# Reviewing a nanobody interface with Asgard GcvH

The loop lysine that carries the lipoyl group in glycine cleavage system H proteins marks one edge of this site on the target, GcvH from the Asgard group. The binder is a nanobody, numbered sequentially rather than by an antibody scheme. All structures and binding effects here are computed predictions, not measurements.

Target sequence: MTEEIVIKDKYVIKKEPFKYTKTHEWLLEQEDGTWLYGITGYAATELGELAFVEFPEVGDTFEAEESMGVIEALKTVSDYYAPFDCEVVEIHEELEDDANIIHEDCYGEGWMLKVKPTNGTDTLITAEEYAEIVKKEIEH

Starting nanobody: EVKLVESGGGLVQPGGSLRLSCAASGSRANLYIMGWYRQTPGKQRDLVADINLGGSAIYGDSVKGRFTISRDNTKNTVYLQMNSLKPEDTAVYYCYGRNLFGGEYWGQGTQVTVSS

Computed backbone of the complex, before any changes:
């Protein structure tokens, strides 16, 4: 069982082995050295009802902070970004037809991409560091 | 790609008012956060105010009670009503925006000068 941080009885953040970005993405390293990528429970809540996830193609490469695609919600449209320099090795195609999976299980079945780092993963932060970012964001 | 276009800056006497506007355009112009920063020579940009899509606003301490931020989501436009202006408010004011996942955008800045 992965331990959790819960903020305001509402926003769940999974502890080790999950890692995070400052921009509300989670990362989970796989045994083969690739990483699963998704959005956090906080981000999913703030986006609200999701309409569509636009994916890159498998084999596409990105530099850290480069847009990899778009999440379309009913109220807003937002790019999502590369967590580090990477290559896309898998996409979760079912989300194209049913983005609600992200709301049902954002840290599990709600994964979006699998990526392979091409220049390390030093950009990633811990759940505790990410929790401090969420606490600042909810002051709005 | 999002472009931010500011208007409304200028010269005003102490105690006067100005209203700044900033319109976002482009394919992703419905930004999660819109707001204003200001900068005087030799200093870092300071938050003046920002406002999220739901209308919740944050203000810098030096402007609370005098400045009001608002947004019109149908026009993707943010406004800053600046009342009771002081010489210390003289600065370049930059429109700022970001989406939820971090994509930040800046306007070119508009000069506000408060002087007799």
């Amino acid at each position: 069982m992965t331990e959790e941080i819960v903020i305001k009885d509402k926003y769940v953040i999974k502890k080790e082995p999950f890692k995070y970005t400052k921009t509300h993405e989670w990362l989970l390293e796989q045994e083969d050295g690739t990483w699963l990528y998704g959005i956090t429970g906080y981000a999913a809540t703030e986006l609200g009802e999701l309409a569509f996830v636009e994916f890159p193609e498998v084999g596409d490469t990105f530099e850290a902070e480069e847009s990899m695609g778009v999440i379309e919600a009913l109220k807003t449209v937002s790019d999502y970004y590369a967590p580090f320099d990477c290559e896309v090795v898998e996409i979760h195609e079912e989300l194209e037809d049913d983005a609600n999976i992200i709301h049902e299980d954002c840290y599990g079945e709600g994964w979006m991409l699998k990526v392979k780092p091409t220049n390390g993963t030093d950009t990633l932060i811990t759940a505790e560091e990410y929790a401090e970012i969420v606490k600042k964001e909810i002051e709005h | 790609e999002v472009k931010l276009v500011e208007s409304g800056g200028g010269l005003v006497q102490p105690g006067g008012s100005l209203r700044l506007s900033c319109a976002a355009s482009g394919s992703r112009a419905n930004l999660y956060i819109m707001g204003w920063y200001r900068q005087t020579p030799g200093k870092q940009r300071d938050l003046v105010a920002d406002i999220n899509l739901g209308g919740s606003a944050i203000y810098g301490d030096s402007v609370k009670g005098r400045f009001t931020i608002s947004r019109d989501n149908t026009k993707n436009t943010v406004y800053l009503q600046m009342n009771s202006l002081k010489p210390e408010d003289t600065a370049v004011y930059y429109c700022y925006g970001r989406n939820l996942f971090g994509g930040e955008y800046w306007g070119q800045g508009t000069q506000v000068t408060v002087s007799s």

The nanobody's CDR3 lies between the target's strands and the helix bearing Ala43 and Leu47. CDR1 runs beside target residues Lys75 to Asp79, and CDR2 meets the target's terminal His140. Each variant is built on, and compared with, the best design so far, called the baseline.

## L100V/F101Y/G103K

Binder Leu100 and Phe101 both rest against target His24, Ala43 and Leu47, while the Gly103 backbone hydrogen-bonds to target Tyr81. This variant is predicted to bind far less avidly than the baseline. No reliable complex emerges. Branching at 100, a hydroxyl at 101 or a side chain at 103 could each disturb the loop's fit.

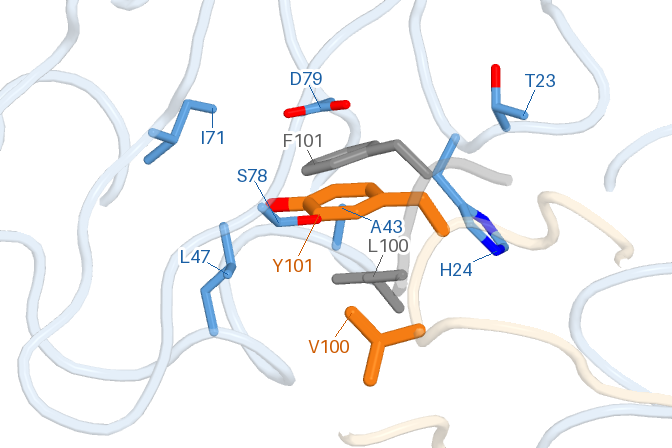
F101Y and L100V, with old side chains gray, new ones orange, and target residues including His24, Ala43 and Leu47 blue. Only one of the repeated predictions is pictured each time, with dashes for its possible hydrogen bonds; the text follows the consensus of the predictions, so the two can differ.

## L53M/N99F/F101W/G102I

Binder Leu53 touches target Thr76, Asn99 hydrogen-bonds to target Ser78 and Tyr81, Phe101 fills the pocket beside them, and Gly102 grazes Tyr81. After these edits, predicted affinity is far lower. The binder's placement is uncertain; lost hydrogen bonds and a crowded CDR3 are plausible causes.

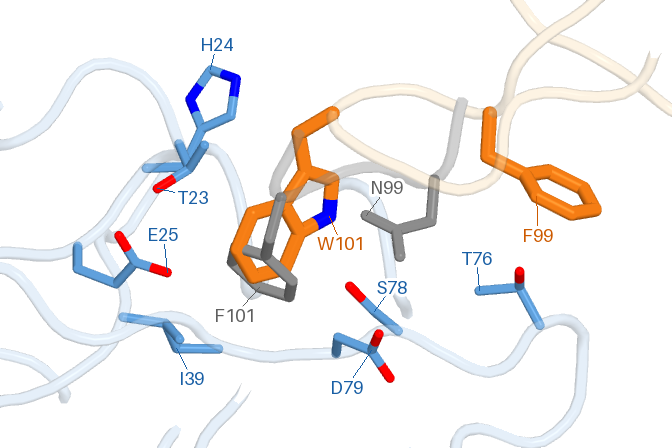
F101W and N99F beside target His24, Ile39 and Ser78.

## S56G/N99S/G102R

Binder Ser56 hydrogen-bonds to the target's His140 backbone, while Asn99 and Gly102 lie by target Tyr81. With this combination, modelled binding suffers. No dependable arrangement is found, though serine may be too short to reproduce the asparagine's hydrogen bonds.

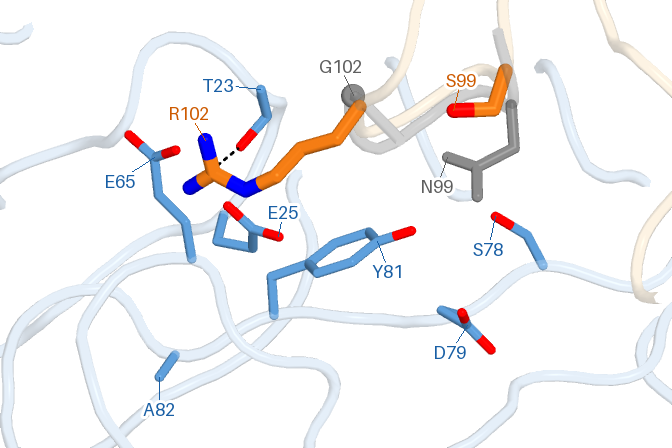
G102R and N99S near target Glu25, Ser78 and Tyr81.

## F101Y/G103L/Y105S

Binder Phe101 reaches target Ile39 and Ile71, Gly103 bonds to target Tyr81, and Tyr105 brushes target Asp79. The variant is expected to bind much less avidly than the baseline. Its contacts are unresolved, but burying a tyrosine hydroxyl among hydrocarbon side chains may be costly.

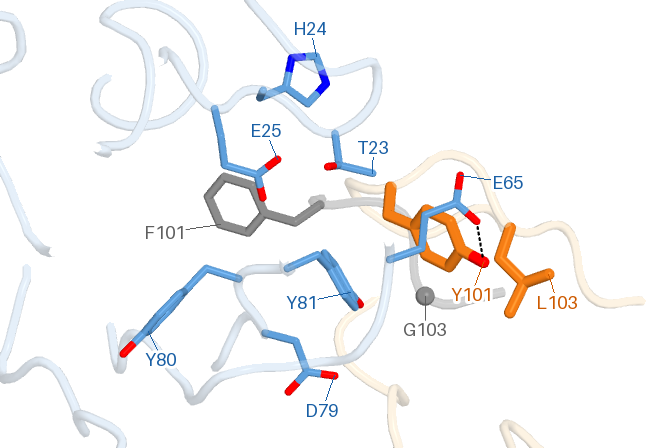
F101Y and G103L with target His24, Tyr80 and Tyr81.

## R28W

Binder Arg28 lies against target Val77 and forms a salt bridge with Asp79. After R28W, computed affinity is about the same, and the baseline stays. Tryptophan keeps only the Val77 contact, suggesting that the salt bridge is dispensable or that nonpolar contact offsets its loss.

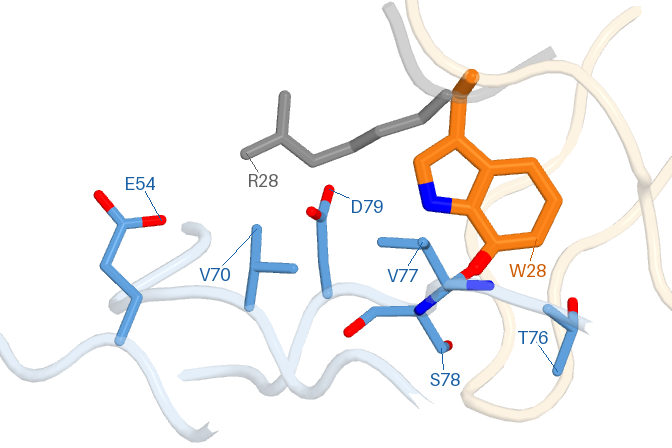
R28W beside target Val70, Val77 and Asp79.

## R28T/L53M/S56A/L100M

Binder Arg28, Leu53 and Ser56 meet target Asp79, Thr76 and His140 respectively, and Leu100 leans on the target helix. Predicted binding improves with these edits, and the variant becomes the baseline.

Thr28 hydrogen-bonds to target Asp79 and touches Val70 and Val77. Met53 adds target Lys75, while Ala56 gives up the His140 hydrogen bond. Met100 keeps leucine's partners, reaches target Tyr42, and bonds through its backbone to target Ser78. Binder Asn30 also trades its bond to Lys75 for backbone pairing with Val77. The longer, flexible Met100 may suit the helix face better, but its contribution is not isolated.

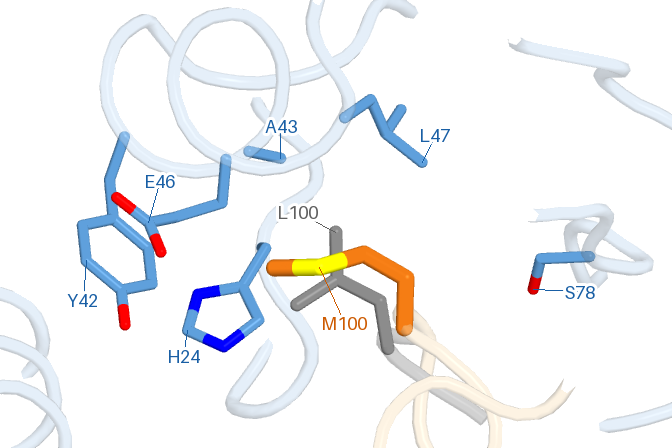
L100M against target Tyr42, Ala43, Glu46 and Leu47.

## N52Y

Binder Asn52 now only skims target His140. The N52Y variant is predicted to bind far less avidly than the baseline. It finds no convincing position on the target, which suggests that this lightly contacting site cannot accommodate a large ring.

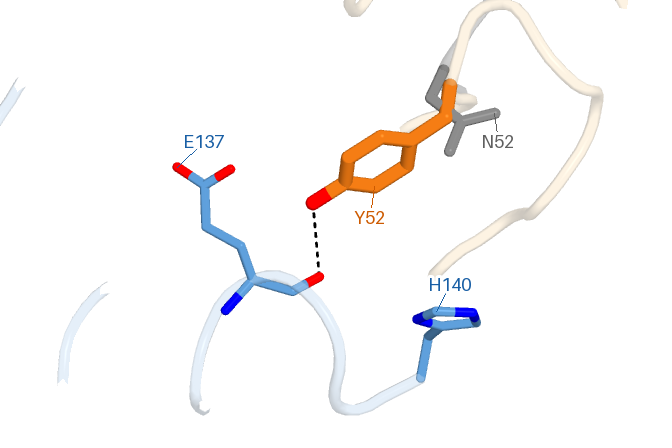
N52Y near target Glu137 and His140.

## D50Y

Binder Asp50 hydrogen-bonds to target His140. After D50Y, expected affinity is much lower. Tyr50 merely brushes target Lys136 and Glu137, and binder Asn30 loses its packing on Thr76 and Val77 and its backbone pairing with the latter. The ring probably both removes a polar anchor and shifts the binder.

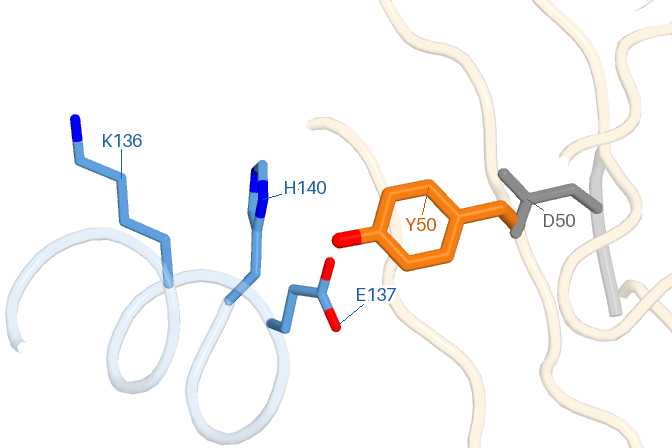
D50Y beside target Lys136, Glu137 and His140.

## T28F/A56G/F101D

Binder Thr28 bonds to target Asp79, Ala56 grazes target His140, and Phe101 occupies the pocket. Modelled binding suffers severely with this set. No trustworthy complex results; a carboxylate in largely nonpolar surroundings is the likeliest cause.

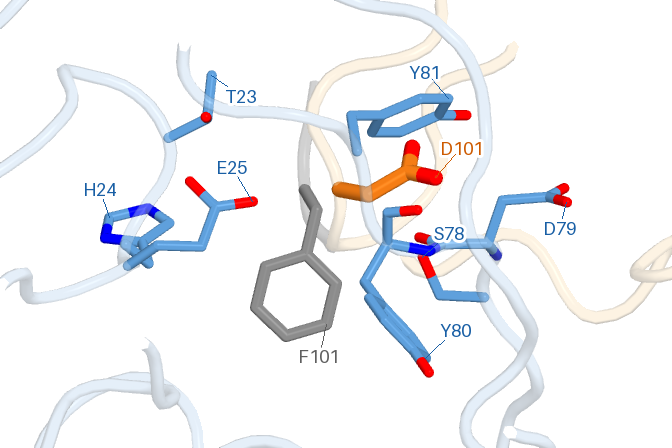
F101D, overlaid on the earlier design's pose, with target His24, Glu25 and Tyr80.

## N30D/I58L/F101Y/G102L

Binder Asn30 lies along target Thr76 and Val77, Ile58 touches target His140, and Gly102 skims target Thr23 next to the pocketed Phe101. This variant is expected to bind far less avidly than the baseline. With no settled geometry, the cause is unclear, though added bulk at 101 and 102 could strain CDR3.

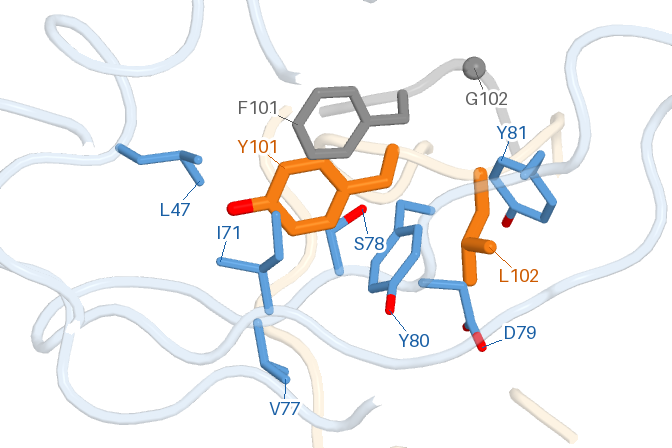
F101Y and G102L, superimposed on the earlier design's pose, near target Ile71, Ser78 and Tyr81.

## T28N/L31R/I51S/F101Y

Binder Thr28 and Phe101 make the contacts above, Leu31 brushes target Thr76, and Ile51 has no consistent target partner. After these edits, computed affinity is far lower. The complex is poorly defined. Tyrosine is again a suspect, and serine at 51 may weaken the nanobody's own packing.

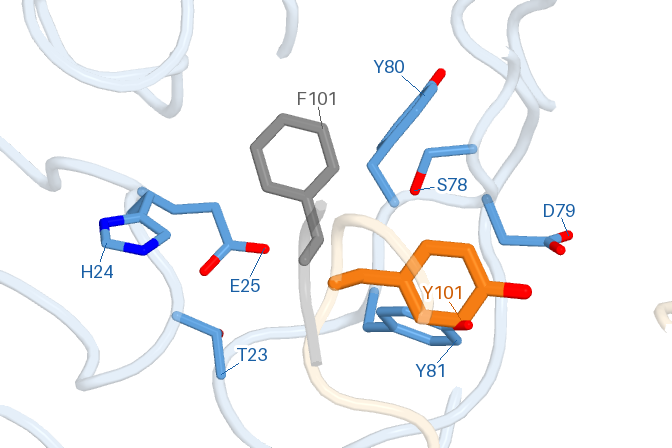
F101Y, placed on the earlier design's pose, among target His24, Ser78 and Tyr80.

## T28R/N30E/N99F/F101M

Binder Thr28 and Asn30 both touch target Val77, while Asn99 and Phe101 share target Ser78 and Tyr81. Here predicted binding suffers.

Arg28 restores the Asp79 salt bridge, and Met101 sits in the pocket with a backbone bond to Ser78, which binder Met100 loses. Glu30, however, hardly reaches the target strand, and Phe99 rests on Val77 and Ser78 without hydrogen bonds. The polar losses at 30 and 99 may outweigh the gains.

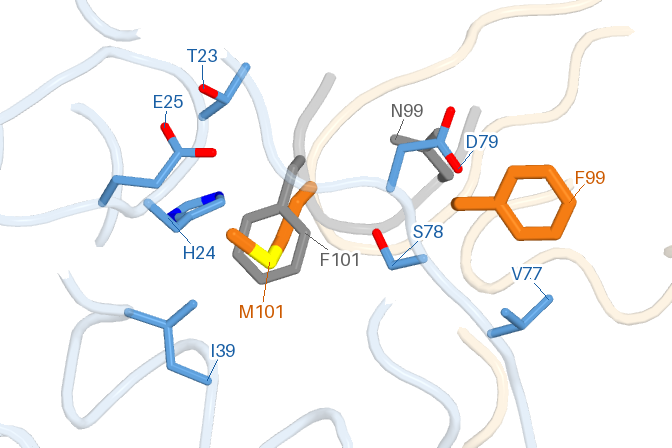
F101M and N99F with target His24, Ile39, Val77 and Ser78.

## N30Q/N99L/F101M

Binder Asn30 and Asn99 hydrogen-bond along the target strand that borders Phe101's pocket. The variant is predicted to bind much less avidly than the baseline. No reliable contacts can be read, but leucine cannot replace the hydrogen bonds of an amide, a plausible cost at 99.

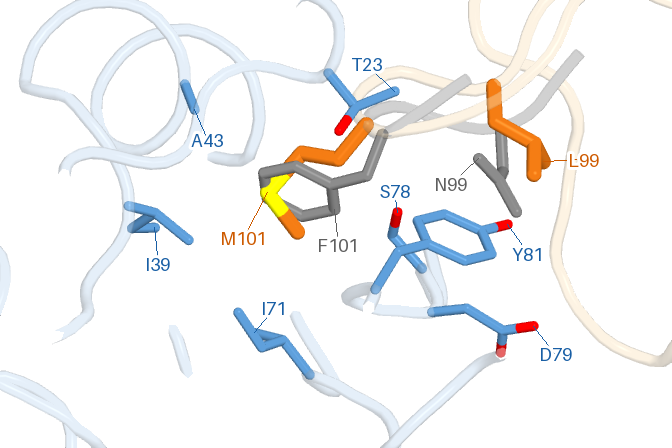
F101M and N99L near target Ile39, Ser78 and Tyr81.

## T28K/M53T/F101L

Binder Thr28 bonds to target Asp79, Met53 covers target Lys75 and Thr76, and Phe101 spans the pocket from helix to strands. After these edits, predicted affinity is higher, and all are carried forward.

Lys28 forms a salt bridge with Asp79, while Thr53 largely withdraws. Leu101 keeps target His24, Ile39, Ser78, Tyr80 and Tyr81, leaves the helix, and takes over Met100's backbone bond to Ser78. An aromatic ring thus appears unnecessary. A compact hydrophobe may seat the loop better, although the edits share the credit.

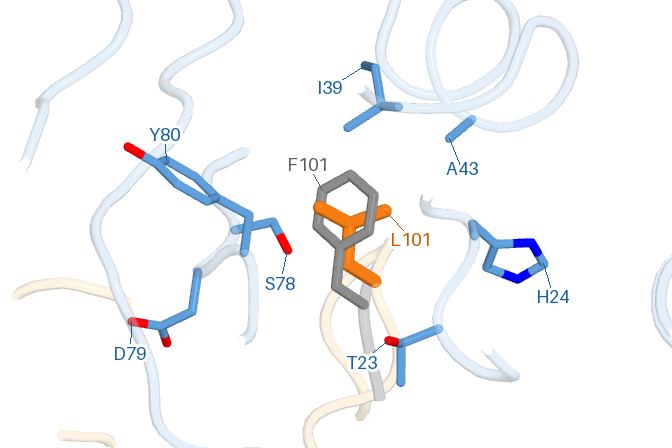
F101L among target His24, Ile39, Ser78 and Tyr80.

## N30K

Binder Asn30 touches target Thr76 and makes backbone hydrogen bonds to it and Val77. With N30K, modelled binding improves, setting a new baseline. Lys30 retains those bonds, adds one to the backbone of target Leu74, and lies against Val77, as binder Lys28 now does. Its long chain probably follows the strand and delivers the amine to a loop carbonyl.

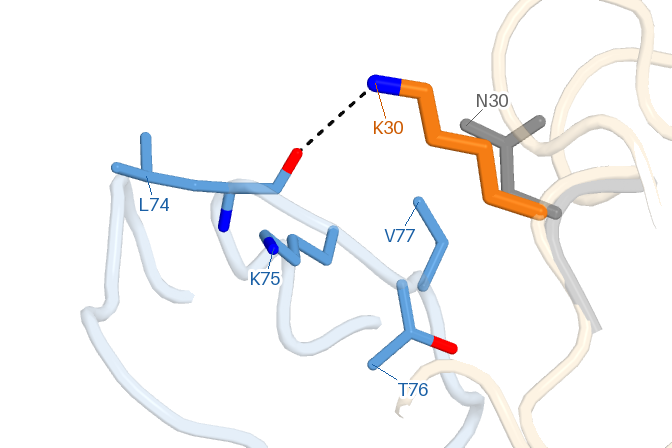
N30K along target Leu74, Lys75, Thr76 and Val77.

## Y32F/R98I/G102N/G103Q

Binder Tyr32 hydrogen-bonds to target Glu46, Arg98 pairs with target Glu137, and the glycines skim target Thr23 and Tyr81. This variant is expected to bind far less avidly than the baseline. No credible complex appears. Removing the hydroxyl and charge that engage those glutamates is a likely cause, perhaps compounded by lost glycine flexibility.

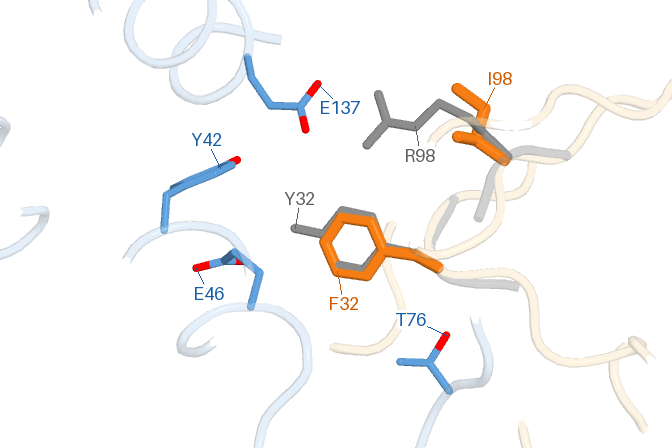
Y32F and R98I, overlaid on the earlier design's pose, with target Glu46 and Glu137.

## R28K/N30K/L53T/S56A/L100M/F101L

The best design overall is the N30K variant, which carries these accumulated edits. It is predicted to bind far better than the starting nanobody, through a confidently modelled interface.

Final sequence: EVKLVESGGGLVQPGGSLRLSCAASGSKAKLYIMGWYRQTPGKQRDLVADINTGGAAIYGDSVKGRFTISRDNTKNTVYLQMNSLKPEDTAVYYCYGRNMLGGEYWGQGTQVTVSS

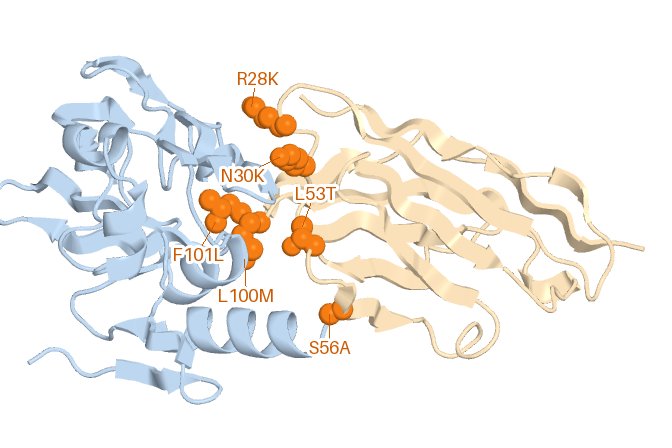
The final complex, with the target pale blue, the binder pale orange, and side chains that differ from the start as orange spheres.

The predictions favor flexible hydrophobic side chains in CDR3: Met100 against the target helix and Leu101 by target His24, Tyr80 and Tyr81. In CDR1 they favor Lys30 reaching the target's Leu74 backbone, the only gain traced to a single edit. Position 28 is more permissive, with lysine complementing target Asp79. They also favor keeping binder Tyr32, Asp50, Arg98 and Asn99 as polar partners for target Glu46, His140, Glu137 and Ser78 respectively.

The clearest thing to avoid is tyrosine at binder position 50 or 52. On weaker evidence from combined edits, the predictions also disfavor tyrosine, tryptophan or aspartate at 101, acidic residues at 30, and replacing Asn99, Gly102 or Gly103.